Client: How does my starting nanobody sit on its target, an archaeal ParE toxin from a type II parDE toxin-antitoxin system?

Target: MKVEFGTKALKFLSKLEKDDKERVFKRIKELGEDPFPLNVKKLKYERDVYRIRVGDFRVLYNVIREDEAVLIFRVDKRSRVYRR

Starting design: EVQLVESGGGVVQPGGSLRLSCAASGFTIGIFFSYWYRQAAGIERELIASISFFGDTDYVDSVKGRFTISRDNSENTMYLQMNSLRAEDTGLYYCATRIVRGRRLGTVWGQGTLVTVSS

The predicted pose of the binder on its target:
């Protein structure tokens, strides 16, 4: 499947440190070959929306079967939001 | 406004080379699947090359080994290097790029650049 990126997901990914960026992008590229890895979580209230974890990060994507595409629409860090 | 503009077409002898350019404006070309198509007279447009976000490339058999798709994200431009050109490569060459708006996929097309291979 073709991997496509939403603007918000790319903005987050562009700010990652080199090692985290490489690791997260490697796992995202693997979703193009297998969009349903064993540790995937399907989100209950959205059609064809899935989540995987990569270290401290969560990657959210759509499987768009009509386009044979995996659309990465959000990446975030699973740890707590800091308030300062 | 989103736009693709091709350039670099021209007249070349068989066995010659050309480099086509596809400049993007209004969006970042390097974040989407991008394509080169060509259209010979009286024939439907043919997909000939593609490049993914990760830089993975694919080619139709008739151009494999002769054509190279590439991208320069700093120039927001995609290229097609065409070597060992043949008369059957003559046609109008288009670039196209997928774009993402929200959770929807669309396509941006260029207007085309003419390549003529003649002895």
């Amino acid at each position: 499947m073709k991997v496509e990126f939403g603007t918000k997901a790319l903005k987050f990914l562009s700010k990652l440190e080199k090692d985290d960026k490489e690791r997260v992008f490697k796992r995202i590229k693997e979703l193009g070959e297998d969009p349903f890895p064993l540790n995937v979580k399907k989100l209950k209230y959205e059609r064809d929306v899935y989540r995987i974890r990569v270290g401290d990060f969560r990657v959210l994507y759509n499987v768009i079967r009509e386009d044979e595409a995996v659309l990465i629409f959000r990446v975030d860090k699973r740890s707590r939001v800091y308030r300062r | 406004e989103v736009q693709l503009v091709e350039s670099g077409g021209g007249v070349v002898q068989p066995g010659g080379s050309l480099r086509l350019s596809c400049a993007a404006s209004g969006f970042t070309i390097g974040i989407f699947f991008s394509y080169w198509y060509r259209q010979a007279a009286g024939i439907e447009r043919e997909l000939i090359a593609s490049i993914s976000f990760f830089g993975d490339t694919d080619y139709v058999d008739s151009v494999k080994g002769r054509f190279t798709i590439s991208r320069d994200n700093s120039e927001n431009t995609m290229y097609l290097q065409m070597n060992s050109l043949r008369a059957e490569d003559t046609g109008l060459y288009y670039c196209a790029t997928r774009i993402v708006r929200g959770r929807r996929l669309g396509t941006v097309w260029g207007q085309g650049t003419l390549v003529t291979v003649s002895s």

Consultant: In CDR2, Phe53 and Phe54 cover a hydrophobic patch around target Phe5 and Phe25. In CDR1, Ile31 meets target Leu10, and Phe33 lies against target Lys2 and Glu4. CDR3 reaches target Glu46, Ile64, Asp67, Leu71 and Phe73. All structures and outcomes here are computed predictions, untested by experiment.

Client: In the first round, does F33E+F54L make a stronger or weaker binder?

Consultant: Weaker, by prediction. Phe33 lies against target Lys2 and Glu4, and Phe54 against target Val3, Phe5, Phe25, Ile28 and Lys29. The variant cannot be placed reliably, so its contacts are unknown, and either substitution could be responsible.

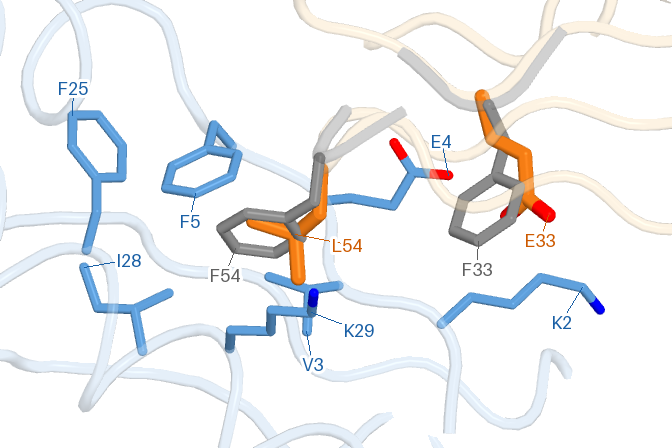
F33E+F54L overlaid on the earlier pose, with old side chains gray, new ones orange and target residues, including Lys2, Glu4 and Phe25, blue. Throughout, dashed lines are the polar contacts of just the one model drawn; some don't hold up in repeat predictions, and the text doesn't count them.

Client: Is the binder improved by F53H?

Consultant: It appears not; predicted binding worsens. Phe53 nestles among target Phe5, Leu10 and Phe25. Histidine's placement is uncertain, but its ring is probably too polar for those neighbours.

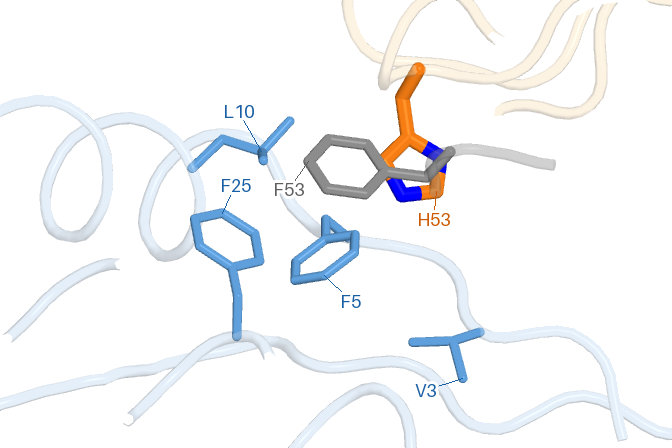
F53H beside target Phe5, Leu10 and Phe25.

Client: Is binding lost with L105N?

Consultant: Yes, modelled binding declines. Leu105 touches target Glu4, Ile64 and Asp67. No dependable pose emerges with asparagine, whose amide is likely a poor cover for that isoleucine.

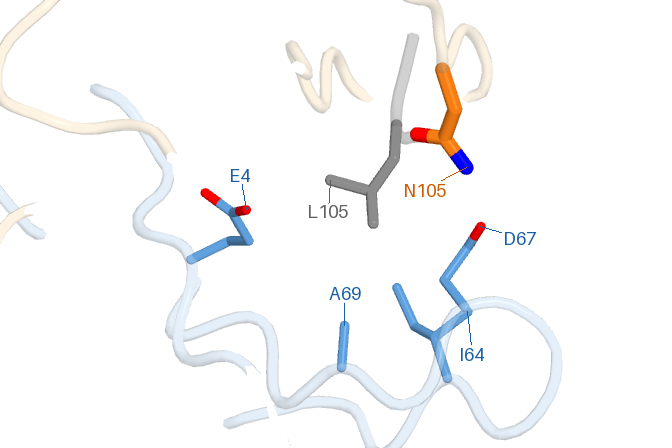
L105N overlaid on the earlier pose, near target Glu4, Ile64 and Asp67.

Client: Does F53V+G102W bind more tightly than the parent sequence, our best so far?

Consultant: No, less tightly in the prediction, with no clear pose. Valine may not span Phe53's hydrophobic patch, and tryptophan may crowd the spot where Gly102 grazes target Leu71. The effects cannot be separated.

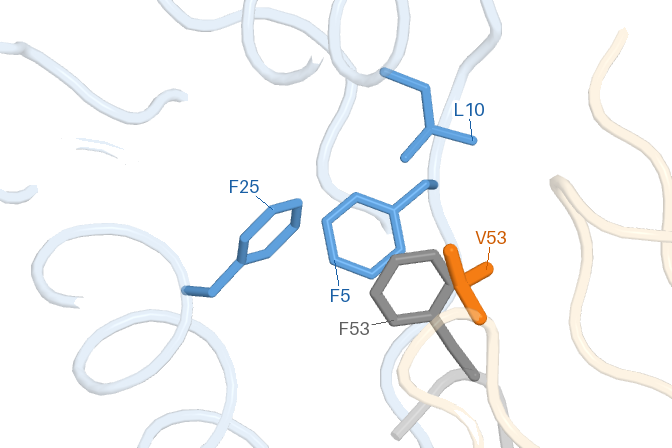
F53V beside target Phe5, Leu10 and Phe25.

Client: Would you call F54G stronger or weaker?

Consultant: Weaker, as modelled. The pose becomes uncertain. Removing the ring probably leaves a gap between the target's strand at Val3 and Phe5 and its helix at Phe25.

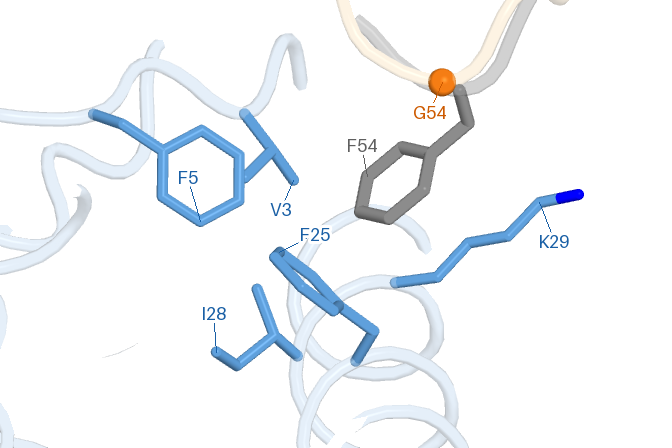
F54G overlaid on the earlier pose, near target Val3, Phe5 and Phe25.

Client: Does I29L+F54D improve the binder?

Consultant: Apparently not; computed binding worsens, and the new contacts are unresolved. Ile29 has no consistent target contact, whereas aspartate puts a charge in Phe54's hydrophobic site. I suspect the latter, though the pair cannot prove it.

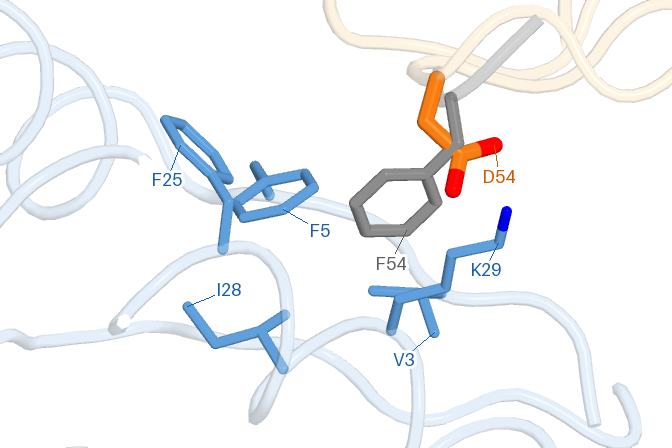
F54D overlaid on the earlier pose, near target Phe5, Phe25 and Lys29.

Client: Does F54L+D56N cost any binding?

Consultant: Yes, predicted binding falls, with no reliable placement. Leucine lacks Phe54's broad aromatic face, and asparagine lacks the charge behind Asp56's salt bridge to target Lys29. Either could matter.

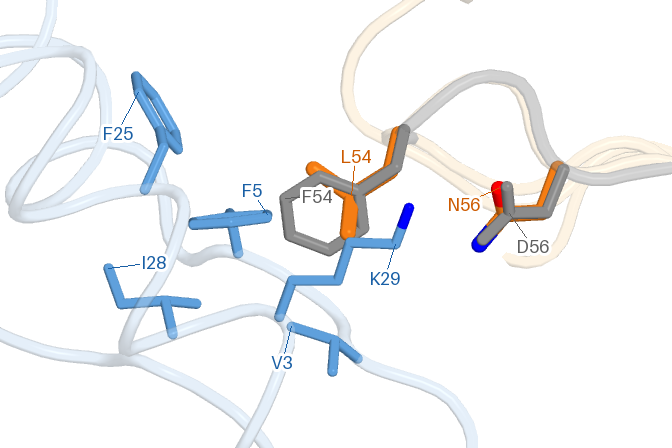
F54L+D56N overlaid on the earlier pose, near target Phe5, Phe25 and Lys29.

Client: Does I31R+R103W hold the target more tightly?

Consultant: No, less tightly, by prediction. Ile31 rests on target Leu10, while Arg103 pairs with target Glu46 and lies against target Phe73. The new arrangement is unclear, but charging a hydrophobic contact and removing an ion pair could both hurt.

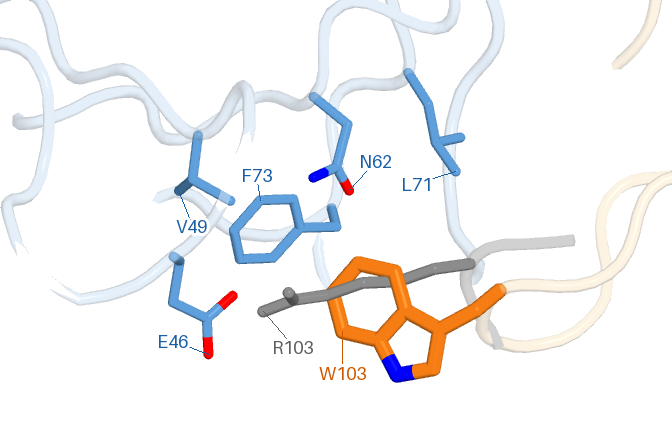
R103W overlaid on the earlier pose, near target Glu46, Leu71 and Phe73.

Client: With F33V, is the result stronger or weaker?

Consultant: Far stronger, as predicted, and it replaces the start as the parent sequence. Val33 keeps phenylalanine's contacts with target Lys2 and Glu4. That lysine now gains a hydrogen bond from binder Ser50 and a salt bridge from binder Asp58, and binder Val100 reaches target Phe5. The smaller side chain plausibly makes room for these partners to meet.

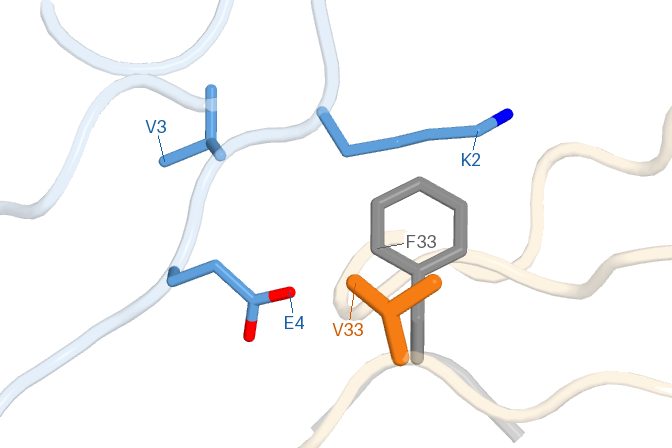
F33V beside target Lys2, Val3 and Glu4.

Client: Is this parent sequence improved by V33A+F54S?

Consultant: It appears not; modelled binding is far worse, with no settled pose. Alanine offers target Lys2 and Glu4 less surface than valine does, and serine gives up the ring against target Phe5 and Phe25. Both may contribute.

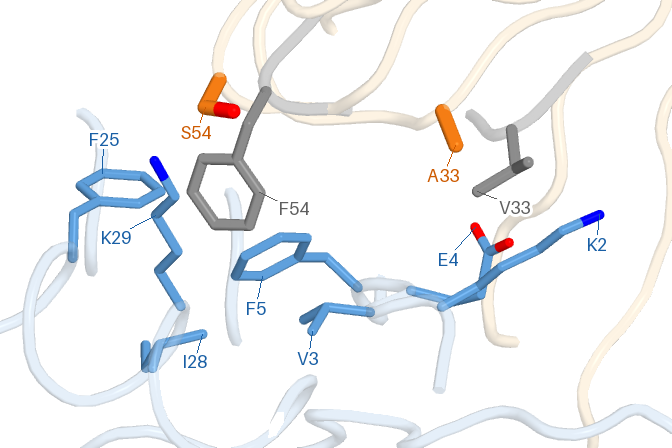
V33A+F54S beside target Lys2, Glu4, Phe5 and Phe25.

Client: Is binding lost with F54G+R103S?

Consultant: Yes, predicted binding drops steeply, and placement is doubtful. The pair removes both Phe54's ring and Arg103's reach to target Glu46 and Phe73. F54G is unfavorable alone, so serine's share is unknown.

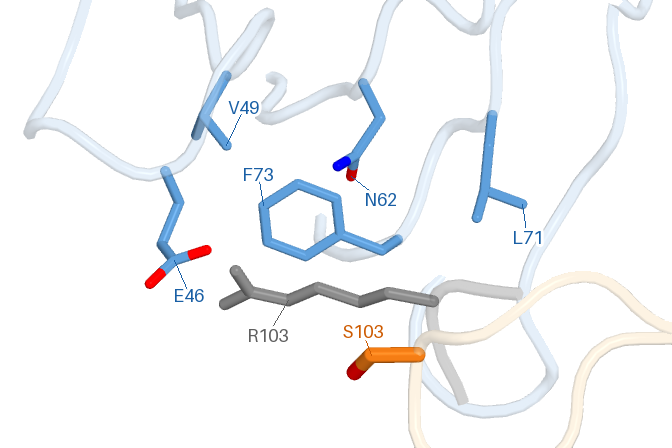
R103S beside target Glu46, Leu71 and Phe73.

Client: Does D56G bind more tightly than the parent sequence?

Consultant: No, it is expected to bind far less tightly, and its pose is unresolved. Glycine cannot replace Asp56's salt bridge to target Lys29, and may also loosen the loop carrying Phe53 and Phe54.

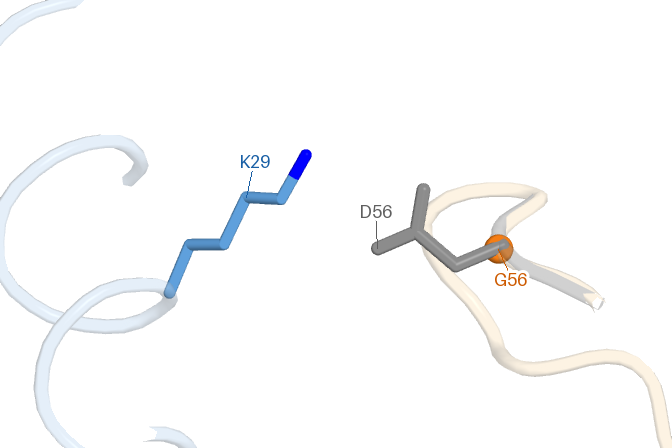
D56G overlaid on the earlier pose, near target Lys29.

Client: Would I31Y+Y35W be stronger or weaker?

Consultant: Much weaker, as computed. Tyr31 still touches target Leu10, but Trp35 loses Tyr35's faint contact with target Lys2 and Glu4. Binder Leu105 picks up target Leu71, while binder Asp58 loses its salt bridge to target Lys2. Added bulk may disturb that lysine's surroundings, though neither substitution is isolated.

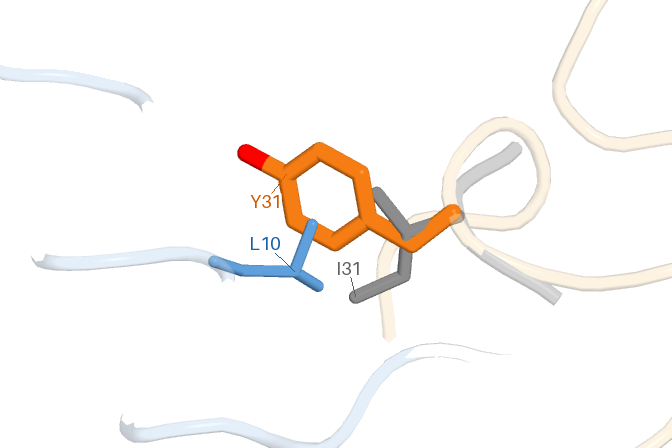
I31Y beside target Leu10.

Client: Is F54L+R103L an improvement?

Consultant: It seems not; predicted binding worsens greatly, leaving no trustworthy pose. Leucine is hydrophobic, but offers neither Phe54's flat ring for target Phe5 and Phe25 nor Arg103's charge for target Glu46. Either loss might explain it.

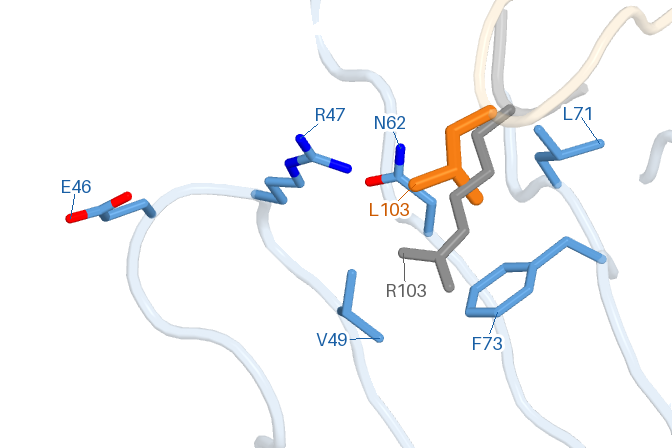
R103L beside target Glu46, Leu71 and Phe73.

Client: Does binding suffer with R98L?

Consultant: Yes, sharply, in the prediction. Arg98 lies along target Glu4 and Asp67. Leucine's contacts are uncertain, but a shorter, uncharged side chain probably suits those acids poorly.

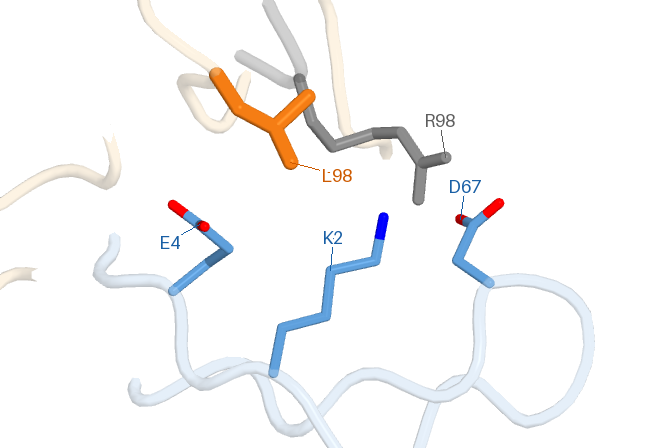
R98L beside target Lys2, Glu4 and Asp67.

Client: Does the V33Q variant bind more tightly?

Consultant: No, far less tightly as modelled, and without a clear pose. Glutamine is longer and more polar than valine, and may not fit the space beside target Lys2 and Glu4.

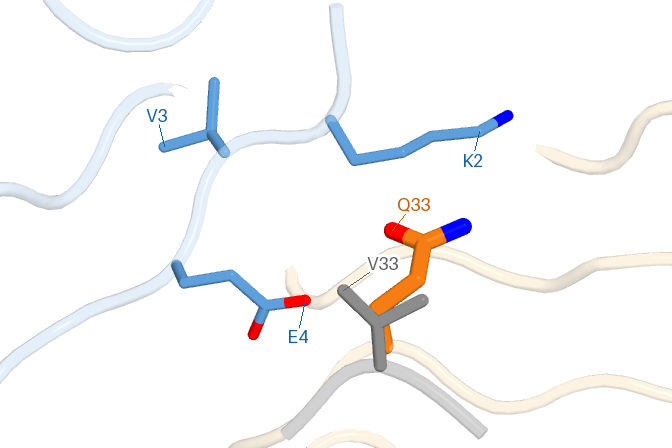
V33Q beside target Lys2, Val3 and Glu4.

Client: Does F32H+S50D give a stronger or weaker binder?

Consultant: Stronger, by prediction, so both substitutions join the parent sequence. His32 only brushes target Glu4, as Phe32 does, while Asp50 turns serine's hydrogen bond with target Lys2 into a salt bridge. Binder Val33 adds a backbone hydrogen bond to target Glu4, Leu105 gains target Leu71, and Val100 leaves target Phe5. The new charge pair is the likelier cause, but neither substitution appears alone.

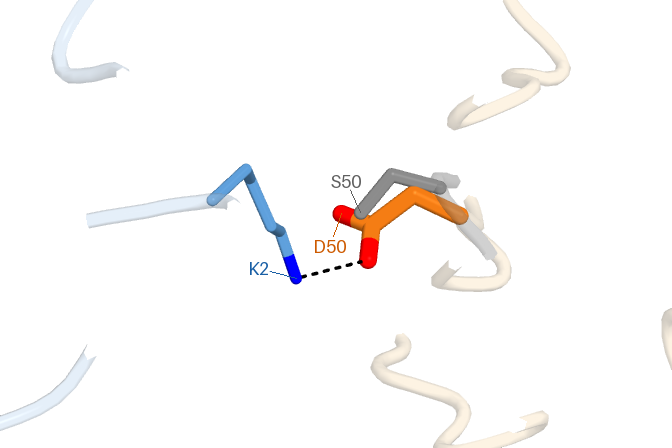
S50D beside target Lys2.

Client: Is that binder improved by F54S?

Consultant: It appears not; predicted binding is far worse. Phe54 sits against target Val3, Phe5, Phe25 and Lys29. Serine yields no reliable pose, and is presumably too small and polar for the site.

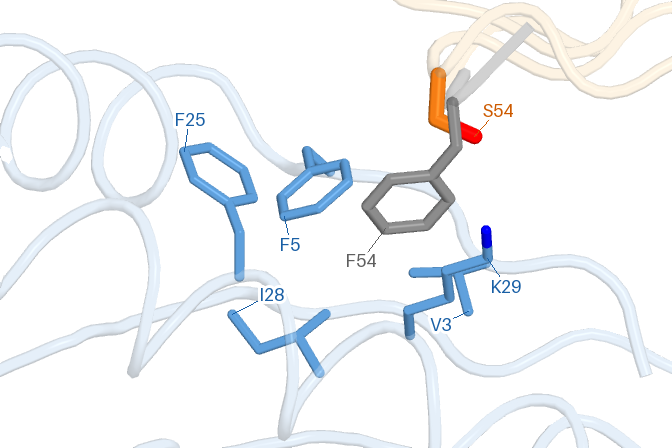
F54S overlaid on the earlier pose, near target Val3, Phe5, Phe25 and Lys29.

Client: Which design comes out best overall?

Consultant: The one carrying F32H+F33V+S50D. It is predicted to bind far better than the start, with a confidently modelled interface.

Final design: EVQLVESGGGVVQPGGSLRLSCAASGFTIGIHVSYWYRQAAGIERELIADISFFGDTDYVDSVKGRFTISRDNSENTMYLQMNSLRAEDTGLYYCATRIVRGRRLGTVWGQGTLVTVSS

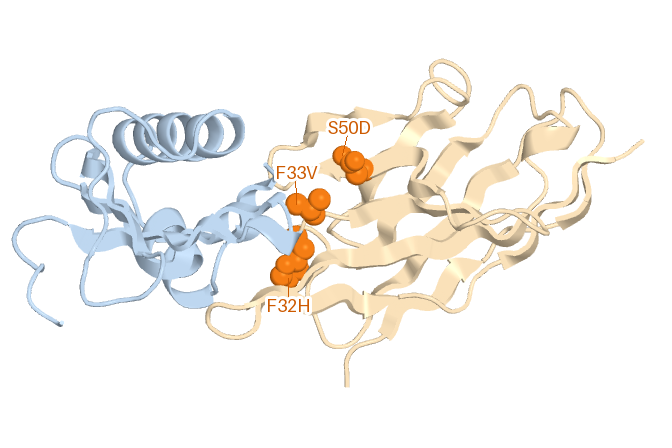
The final complex, with the target pale blue, the binder pale orange and the side chains of F32H+F33V+S50D as orange spheres.

Client: What does this target want from a binder?

Consultant: The predictions favor phenylalanines at binder positions 53 and 54 over target Phe5 and Phe25, supported by aliphatic contacts from binder Ile31, Val100 and Leu105. They favor a compact valine at binder position 33, with binder Asp50 and Asp58 pairing with target Lys2. Other charges are matched too: binder Asp56 with target Lys29, Arg98 with target Glu4 and Asp67, and Arg103 with target Glu46.

They disfavor smaller or polar replacements for the two rings, phenylalanine or glutamine at 33, asparagine at 105, and losing the charge at 56 or 98. Caution at binder positions 31, 35 and 103 is less firmly grounded, because it rests on paired substitutions alone.